Mutating a minibinder against a Rhodobium CENP-V/GFA protein

The target was a CENP-V/GFA domain-containing protein from Rhodobium, possibly one domain of a longer chain. Its site consisted mostly of loops and short helical stretches, with exposed backbone, aromatic rings and several basic side chains.

Target sequence: MADEVFCEGGCHCGNVRYRMLKKPLIVHACHCHQCQCISGSAFVMNALVEADAVELTSGTVSSFHFPGTCHTAFFCPDCATHVWSTYTGGRLSACRFVRVGTLDDPDLAPPDVHIFTSSKQAWVPIPEGVPQFPEFYRHKDVWSAESLARMEPYWQRARAGGTA

Starting binder, a helical design of 71 residues: MSAEQKAAAVRELARMIRENGYNRENLAIFVAGYKDDGDQELREQIRREAKALISPEDLEDFERRVLVLFD

Structure prediction before any mutation:
Amino acid sequence: MADEVFCEGGCHCGNVRYRMLKKPLIVHACHCHQCQCISGSAFVMNALVEADAVELTSGTVSSFHFPGTCHTAFFCPDCATHVWSTYTGGRLSACRFVRVGTLDDPDLAPPDVHIFTSSKQAWVPIPEGVPQFPEFYRHKDVWSAESLARMEPYWQRARAGGTA
Amino acid sequence: MSAEQKAAAVRELARMIRENGYNRENLAIFVAGYKDDGDQELREQIRREAKALISPEDLEDFERRVLVLFD
């Protein structure tokens, strides 16, 4: 359990290293305007895992909470690489949103779903057969049974007033 | 969710609106953390709080594009 590792990643300069202990619950391609703005790109890709499934193995991360949002970015203080995010509120607080581009092998995490496509740049194609949503989705409609089962204890803890 | 947890979620929603105004994507992500519990009382508390804080036009958009996530 603690010895199982799915993959590793880190920042551009090498200061931050981390392990992702489990395969992603789901991989998002998020087209929202905030994601476009903070990345300077057409969209970002986040691999979602349980809150305790990302381990910092070297270096330190800094954080920044975007005012008036539920979003906190975690980044390398030396090179500014955004390595993961957290979101406050309910079930999302039990997850870490790992930036796929910071995995050593980003091809391990292709997008399962495109979200906030109402804000997608017009030129960007979405591959046929990949689900897309103008805003967001219901977990039961999109997540695998395995992913739902993995998260159930974390969601039960959150409902009882604890944190995941 | 307990009544206290629902009240805390509603207060957080209000804070987000007061700090950034009506931002559909920001509120959709917030709602995404709560919608799968199917709690229609929370849905109504959120709608009521938003109605007090945003324009009628923005409330219509909020209901159509964000609160529908509870459905």

The structures were predictions, and every effect described came from scoring a modelled interface rather than from measurement. Each mutant was made from, and compared with, the best design so far, called the template.

1. K35R/D36E/D37V/R65N scored below the template. In the binder's loop after helix 2, Val37 gave up the aspartate's salt bridges to target Arg91 and Arg159, and Arg35 sat near the like charge of target Arg138. Glu36 paired with target Arg91 but lost a hydrogen bond to His139. On helix 4, Asn65 abandoned target Ser118 and Glu135. Poorer charge pairing was a plausible cause.

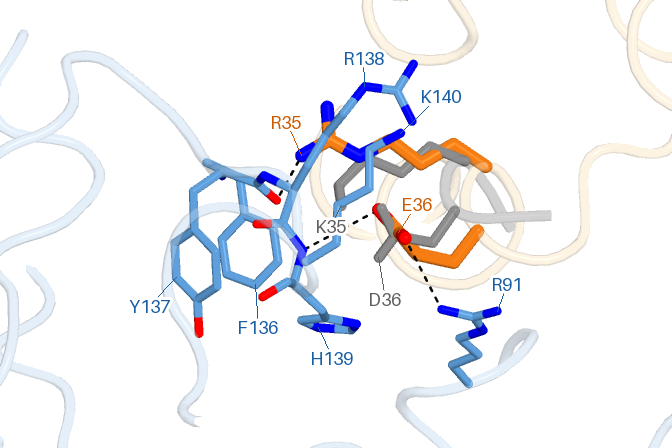
D36E and K35R near target Arg91, Arg138 and His139, with old side chains gray, new ones orange and target residues blue. These views use one predicted model apiece and draw its polar contacts as dashes; some don't hold up in repeat predictions, and the text doesn't count them.

2. E12Q/E19D/I29P/R65K also fell below the template. Ile29, on binder helix 2, had rested against target Tyr87, Phe116 and Phe136, whereas proline only grazed Leu92 and may have strained the helix. Binder Lys65 touched target Glu135 without the arginine's salt bridge. Lost aromatic packing seemed the likeliest culprit, though it was not isolated.

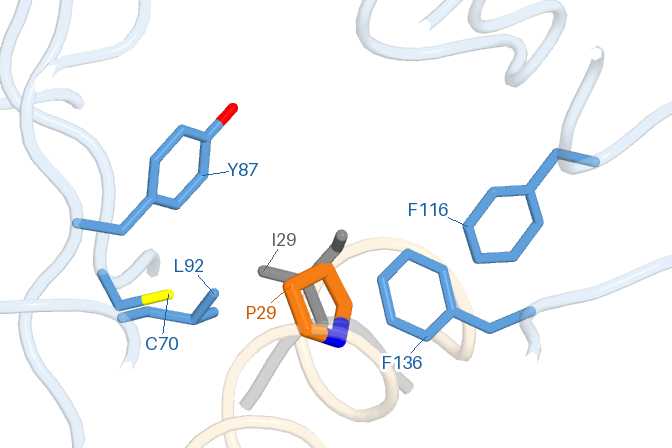
I29P beside target Tyr87, Phe116 and Phe136.

3. With E19A/F30W/D36H/F70E, the score dropped below the template's. Binder Trp30 gained packing against target Cys70, but Ala19 lost the hydrogen bond to the target's Gly68 backbone. Binder His36 still lay against target Arg91 and His139, without the aspartate's hydrogen bonds. Those polar losses may have outweighed the new packing.

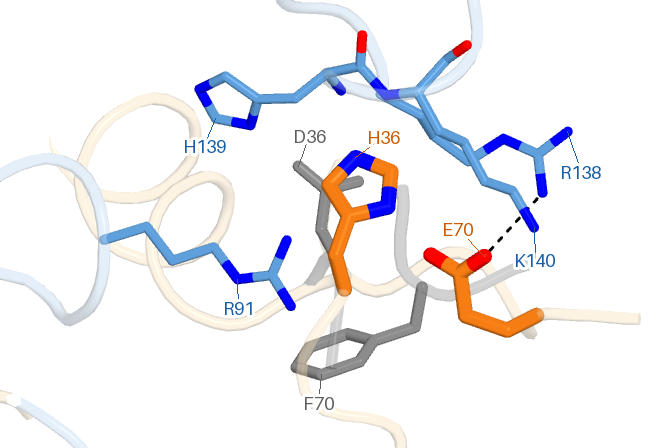
D36H and F70E near target Arg91, Arg138 and His139.

4. E19D scored about level with the template and was not kept. The shorter acid on binder helix 1 still touched target Gly68 but no longer hydrogen-bonded to its backbone, suggesting that this bond contributed little.

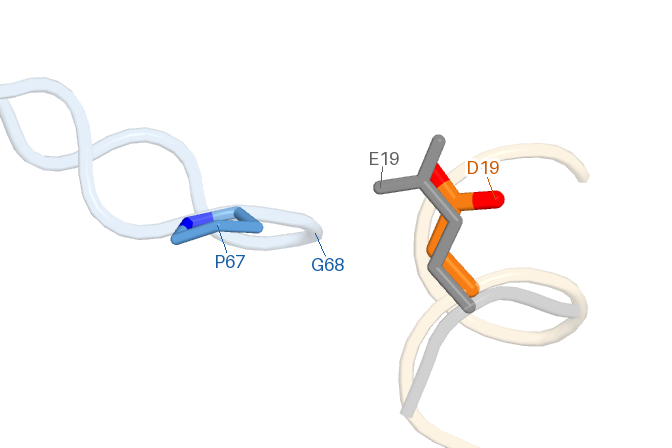
E19D beside target Pro67 and Gly68.

5. D37E made no real difference to the score, so the template stayed. Either acid in this binder loop formed salt bridges with target Arg91 and Arg159, whose flexible side chains could presumably accommodate the extra methylene.

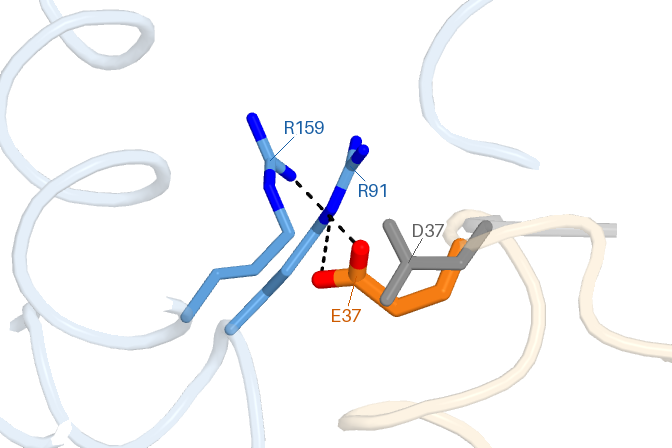
D37E with target Arg91 and Arg159.

6. G33L came in below the template. Gly33, on binder helix 2, made a backbone-to-backbone hydrogen bond with target Arg91. Leucine preserved it and added packing on target Tyr87 and Leu92, but binder Ile29 lost target Phe136, while Asn20 and Asn26 lost packing on the target's Gly68 and Thr69. The added bulk probably disturbed a close approach that glycine allowed.

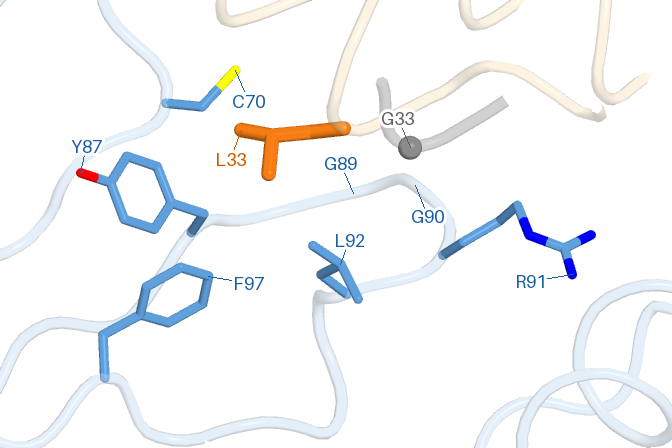
G33L among target Tyr87, Gly90, Arg91 and Leu92.

7. E25F/F30L/K35L/F70K scored below the template. Glu25, on binder helix 2, had hydrogen-bonded to target Ser119 and the His33 backbone. Phenylalanine kept the packing on target Cys32 and Phe116 but had no polar group for those bonds. Binder Leu35 made no lasting contact, and helix 1 lost contacts with target Gly68, so several losses could have contributed.

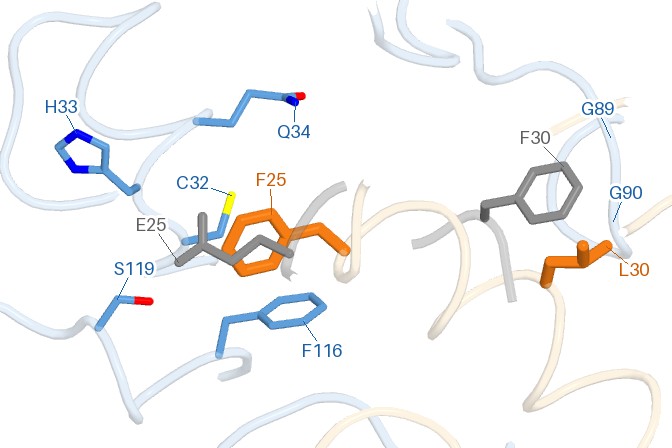
E25F and F30L with target Cys32, His33, Gly89, Phe116 and Ser119.

8. E25Y alone also left the score below the template's. Tyrosine packed broadly and still hydrogen-bonded to target Ser119, but the bond to the target's His33 backbone disappeared. This spot appeared to prefer a carboxylate, well suited to accepting a backbone hydrogen bond, over a larger ring.

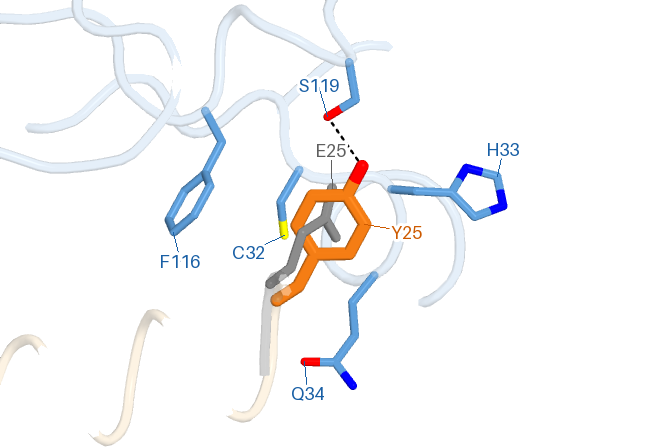
E25Y near target Cys32, His33, Phe116 and Ser119.

9. N26Y/I29L/Y34T/D36Q scored far below the template. Its placement on the target was too uncertain for contacts to be read. The replaced binder residues had spanned the site, with Asn26 at target Gly68 and Thr69, Ile29 on the aromatic rings, Tyr34 on Gly89 and Gly90, and Asp36 at His139. No single mutation could be blamed.

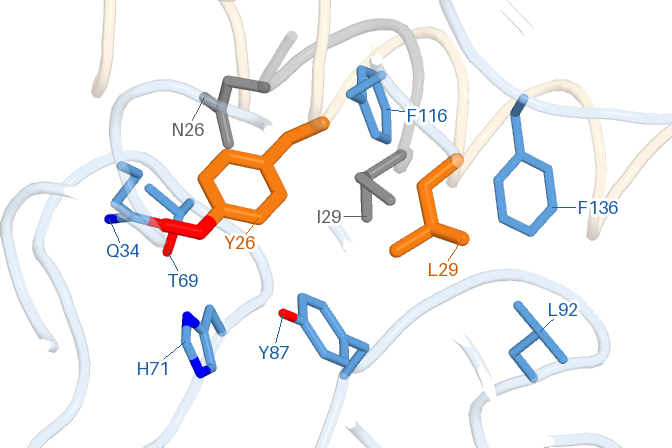
I29L and N26Y near target Thr69, Tyr87, Phe116 and Phe136.

10. E19Y/N20H/N23D/F30Y scored above the template and replaced it. On binder helix 1, Tyr19 traded a hydrogen bond for packing across target Pro67 and Gly68, while His20 retained a bond to the Pro67 backbone. On helix 2, Tyr30 settled against target Cys70, which phenylalanine had only brushed. Binder Asp23 made no persistent contact. Fuller coverage of this target loop may have helped, but the mutations shared the credit.

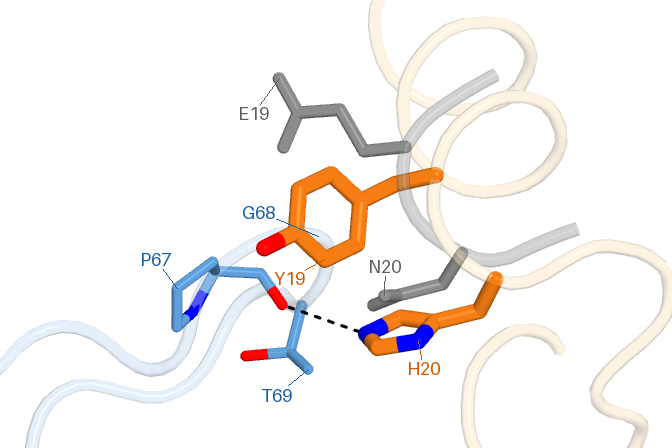
N20H and E19Y beside target Pro67, Gly68 and Thr69.

11. K35R scored on a par with the new template and was not carried forward. Arginine in the binder's loop kept the hydrogen bond to the target's Tyr137 backbone and shifted its packing from Phe136 to Arg138, apparently an even trade.

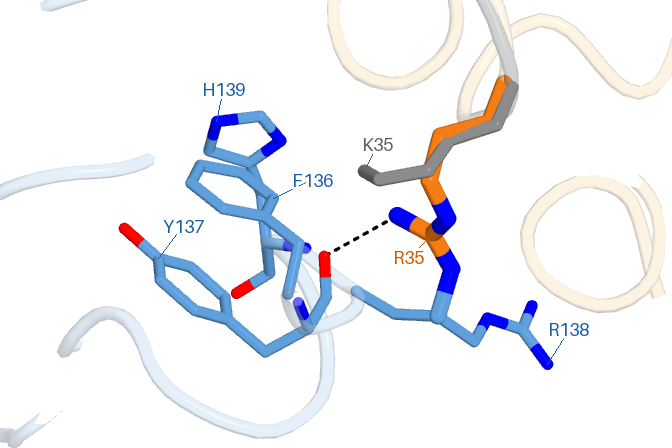
K35R near target Phe136, Tyr137 and Arg138.

12. Y19I slipped below the template. Isoleucine touched target Pro67 and Gly68 just as tyrosine had, so the local contacts did not explain the result. Farther away, binder Ile29 lost target Leu92 and Phe136, and binder Tyr34 lost its bond to the target's Gly90 backbone. A small shift in the binder's seating may have been responsible, despite new contacts from helix 1 to target Thr88 and Cys70.

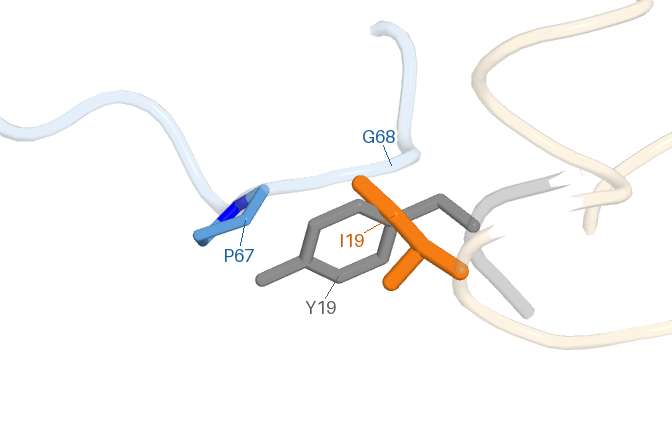
Y19I beside target Pro67 and Gly68.

13. K35A lifted the score above the template's and was kept. Alanine gave up the lysine's contacts with target Phe136 and Tyr137, and binder Ile29 lost target Phe116. However, binder Asp36 gained a hydrogen bond to the target's Lys140 backbone, and binder Leu69 reached target Tyr137. Removing a long, positive side chain near target Arg138 may have let its neighbors settle closer, something the arginine swap would not have offered.

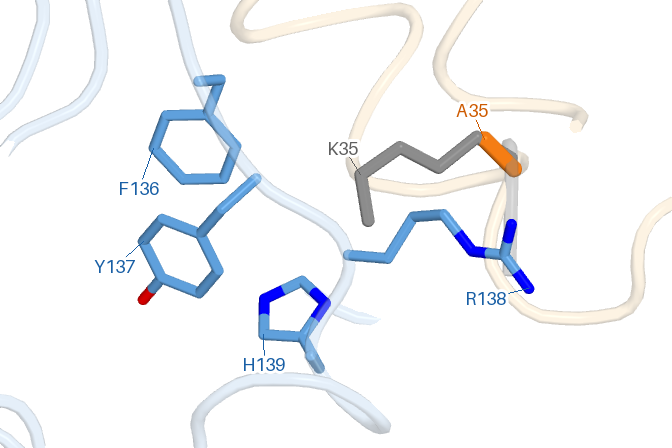
K35A near target Phe136, Tyr137, Arg138 and His139.

14. Q5K/E25N/G33H/D37Q landed far below the template. Binder Asn25 kept the hydrogen bonds to target His33 and Ser119 but lost packing on Phe116. Binder His33 pressed on target Tyr87 and Leu92, as leucine had, and neutral Gln37 forfeited the salt bridges to target Arg91 and Arg159. Binder Lys5 merely changed backbone partners. Crowding and lost charge pairing probably added up.

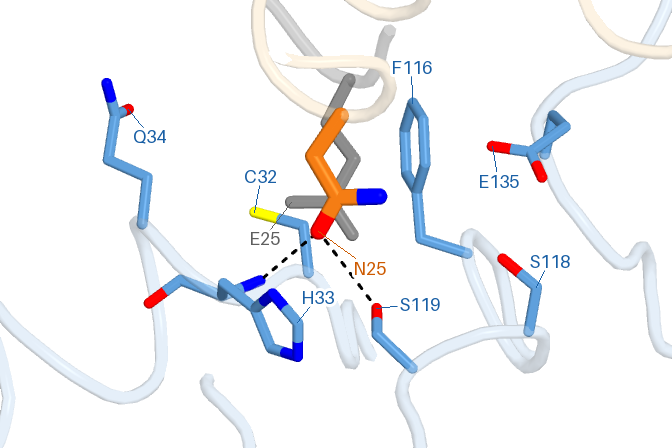
E25N near target Cys32, His33, Phe116 and Ser119.

15. Y19Q/H20R/Y30W/D71E scored above the template and took its place. Binder Gln19 hydrogen-bonded to the target's Gly68 backbone, and Arg20 exchanged the bond to target Pro67 for packing that extended to Thr69. Trp30 kept the contacts with target Cys70 and Gly89, and terminal Glu71 kept a backbone bond to target Arg138. Binder Met16 and Asn26 newly engaged target Cys70, and Glu12 bonded to target Thr88. A closer fit along these loops was plausible, though no mutation was isolated and some of the same contacts had appeared with Y19I.

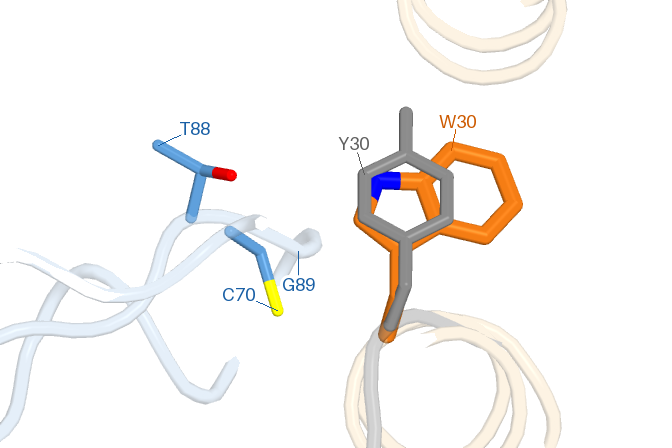
Y30W with target Cys70, Thr88 and Gly89.

16. M16F/E25D/Y34P/D37E scored far below the template, with no reliable placement on the target. Binder Met16 had covered target Gly68 through Cys70. Aspartate at binder position 25 may have been too short for the glutamate's partners, and proline removed the ring that lay on target Gly89 and Gly90 while risking distortion of helix 2. D37E, harmless alone earlier, was the least likely cause.

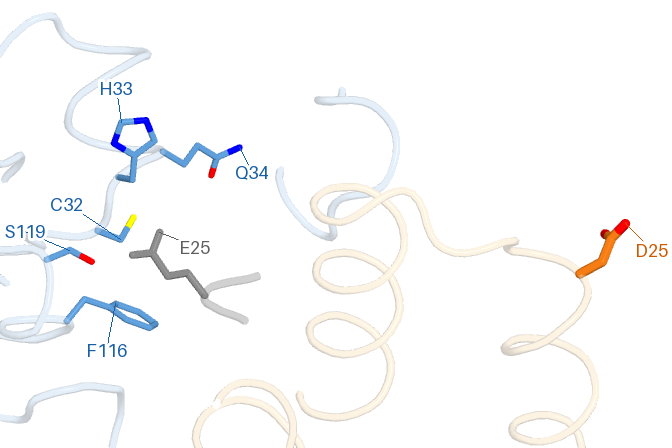
E25D, with the mutant laid onto the earlier design's pose, near target Cys32, His33, Phe116 and Ser119.

The best design was mutant 15, which scored far above the start and had a confidently predicted interface. Relative to the starting binder, it carried E19Q/N20R/N23D/F30W/K35A/D71E.

Final sequence: MSAEQKAAAVRELARMIRQRGYDRENLAIWVAGYADDGDQELREQIRREAKALISPEDLEDFERRVLVLFE

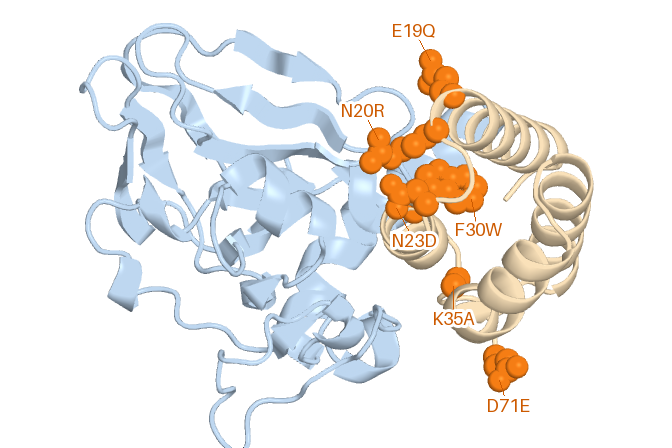
The final complex, with the target pale blue, the binder pale orange and side chains that differ from the start as orange spheres.

The predictions favored a binder whose helix 2 carried the center of the interface. Single mutations supported glutamate at position 25, bonding to target His33 and Ser119, and glycine at 33, close to the target's Arg91 backbone. Less directly, the models favored hydrophobic Ile29 against target Tyr87, Phe116 and Phe136, a large aromatic at 30 against Cys70, and Tyr34 over Gly89 and Gly90.

In the following binder loop, they favored alanine at 35, aspartate at 36 for target His139 and Lys140, and either acid at 37 for target Arg91. On helix 1, Met16, Gln19 and Arg20 covered the target loop around Gly68, with position 19 accepting varied side chains, though isoleucine fared worse than tyrosine. On helix 4, Arg65 and Leu69 lay against target Glu135 through Tyr137.

The changes to avoid, as predicted, were bulk at binder position 33, an aromatic at 25 and a long basic side chain at 35. Prolines in helix 2 and neutral replacements for the loop acids also looked unfavorable, although they were only tested alongside other mutations.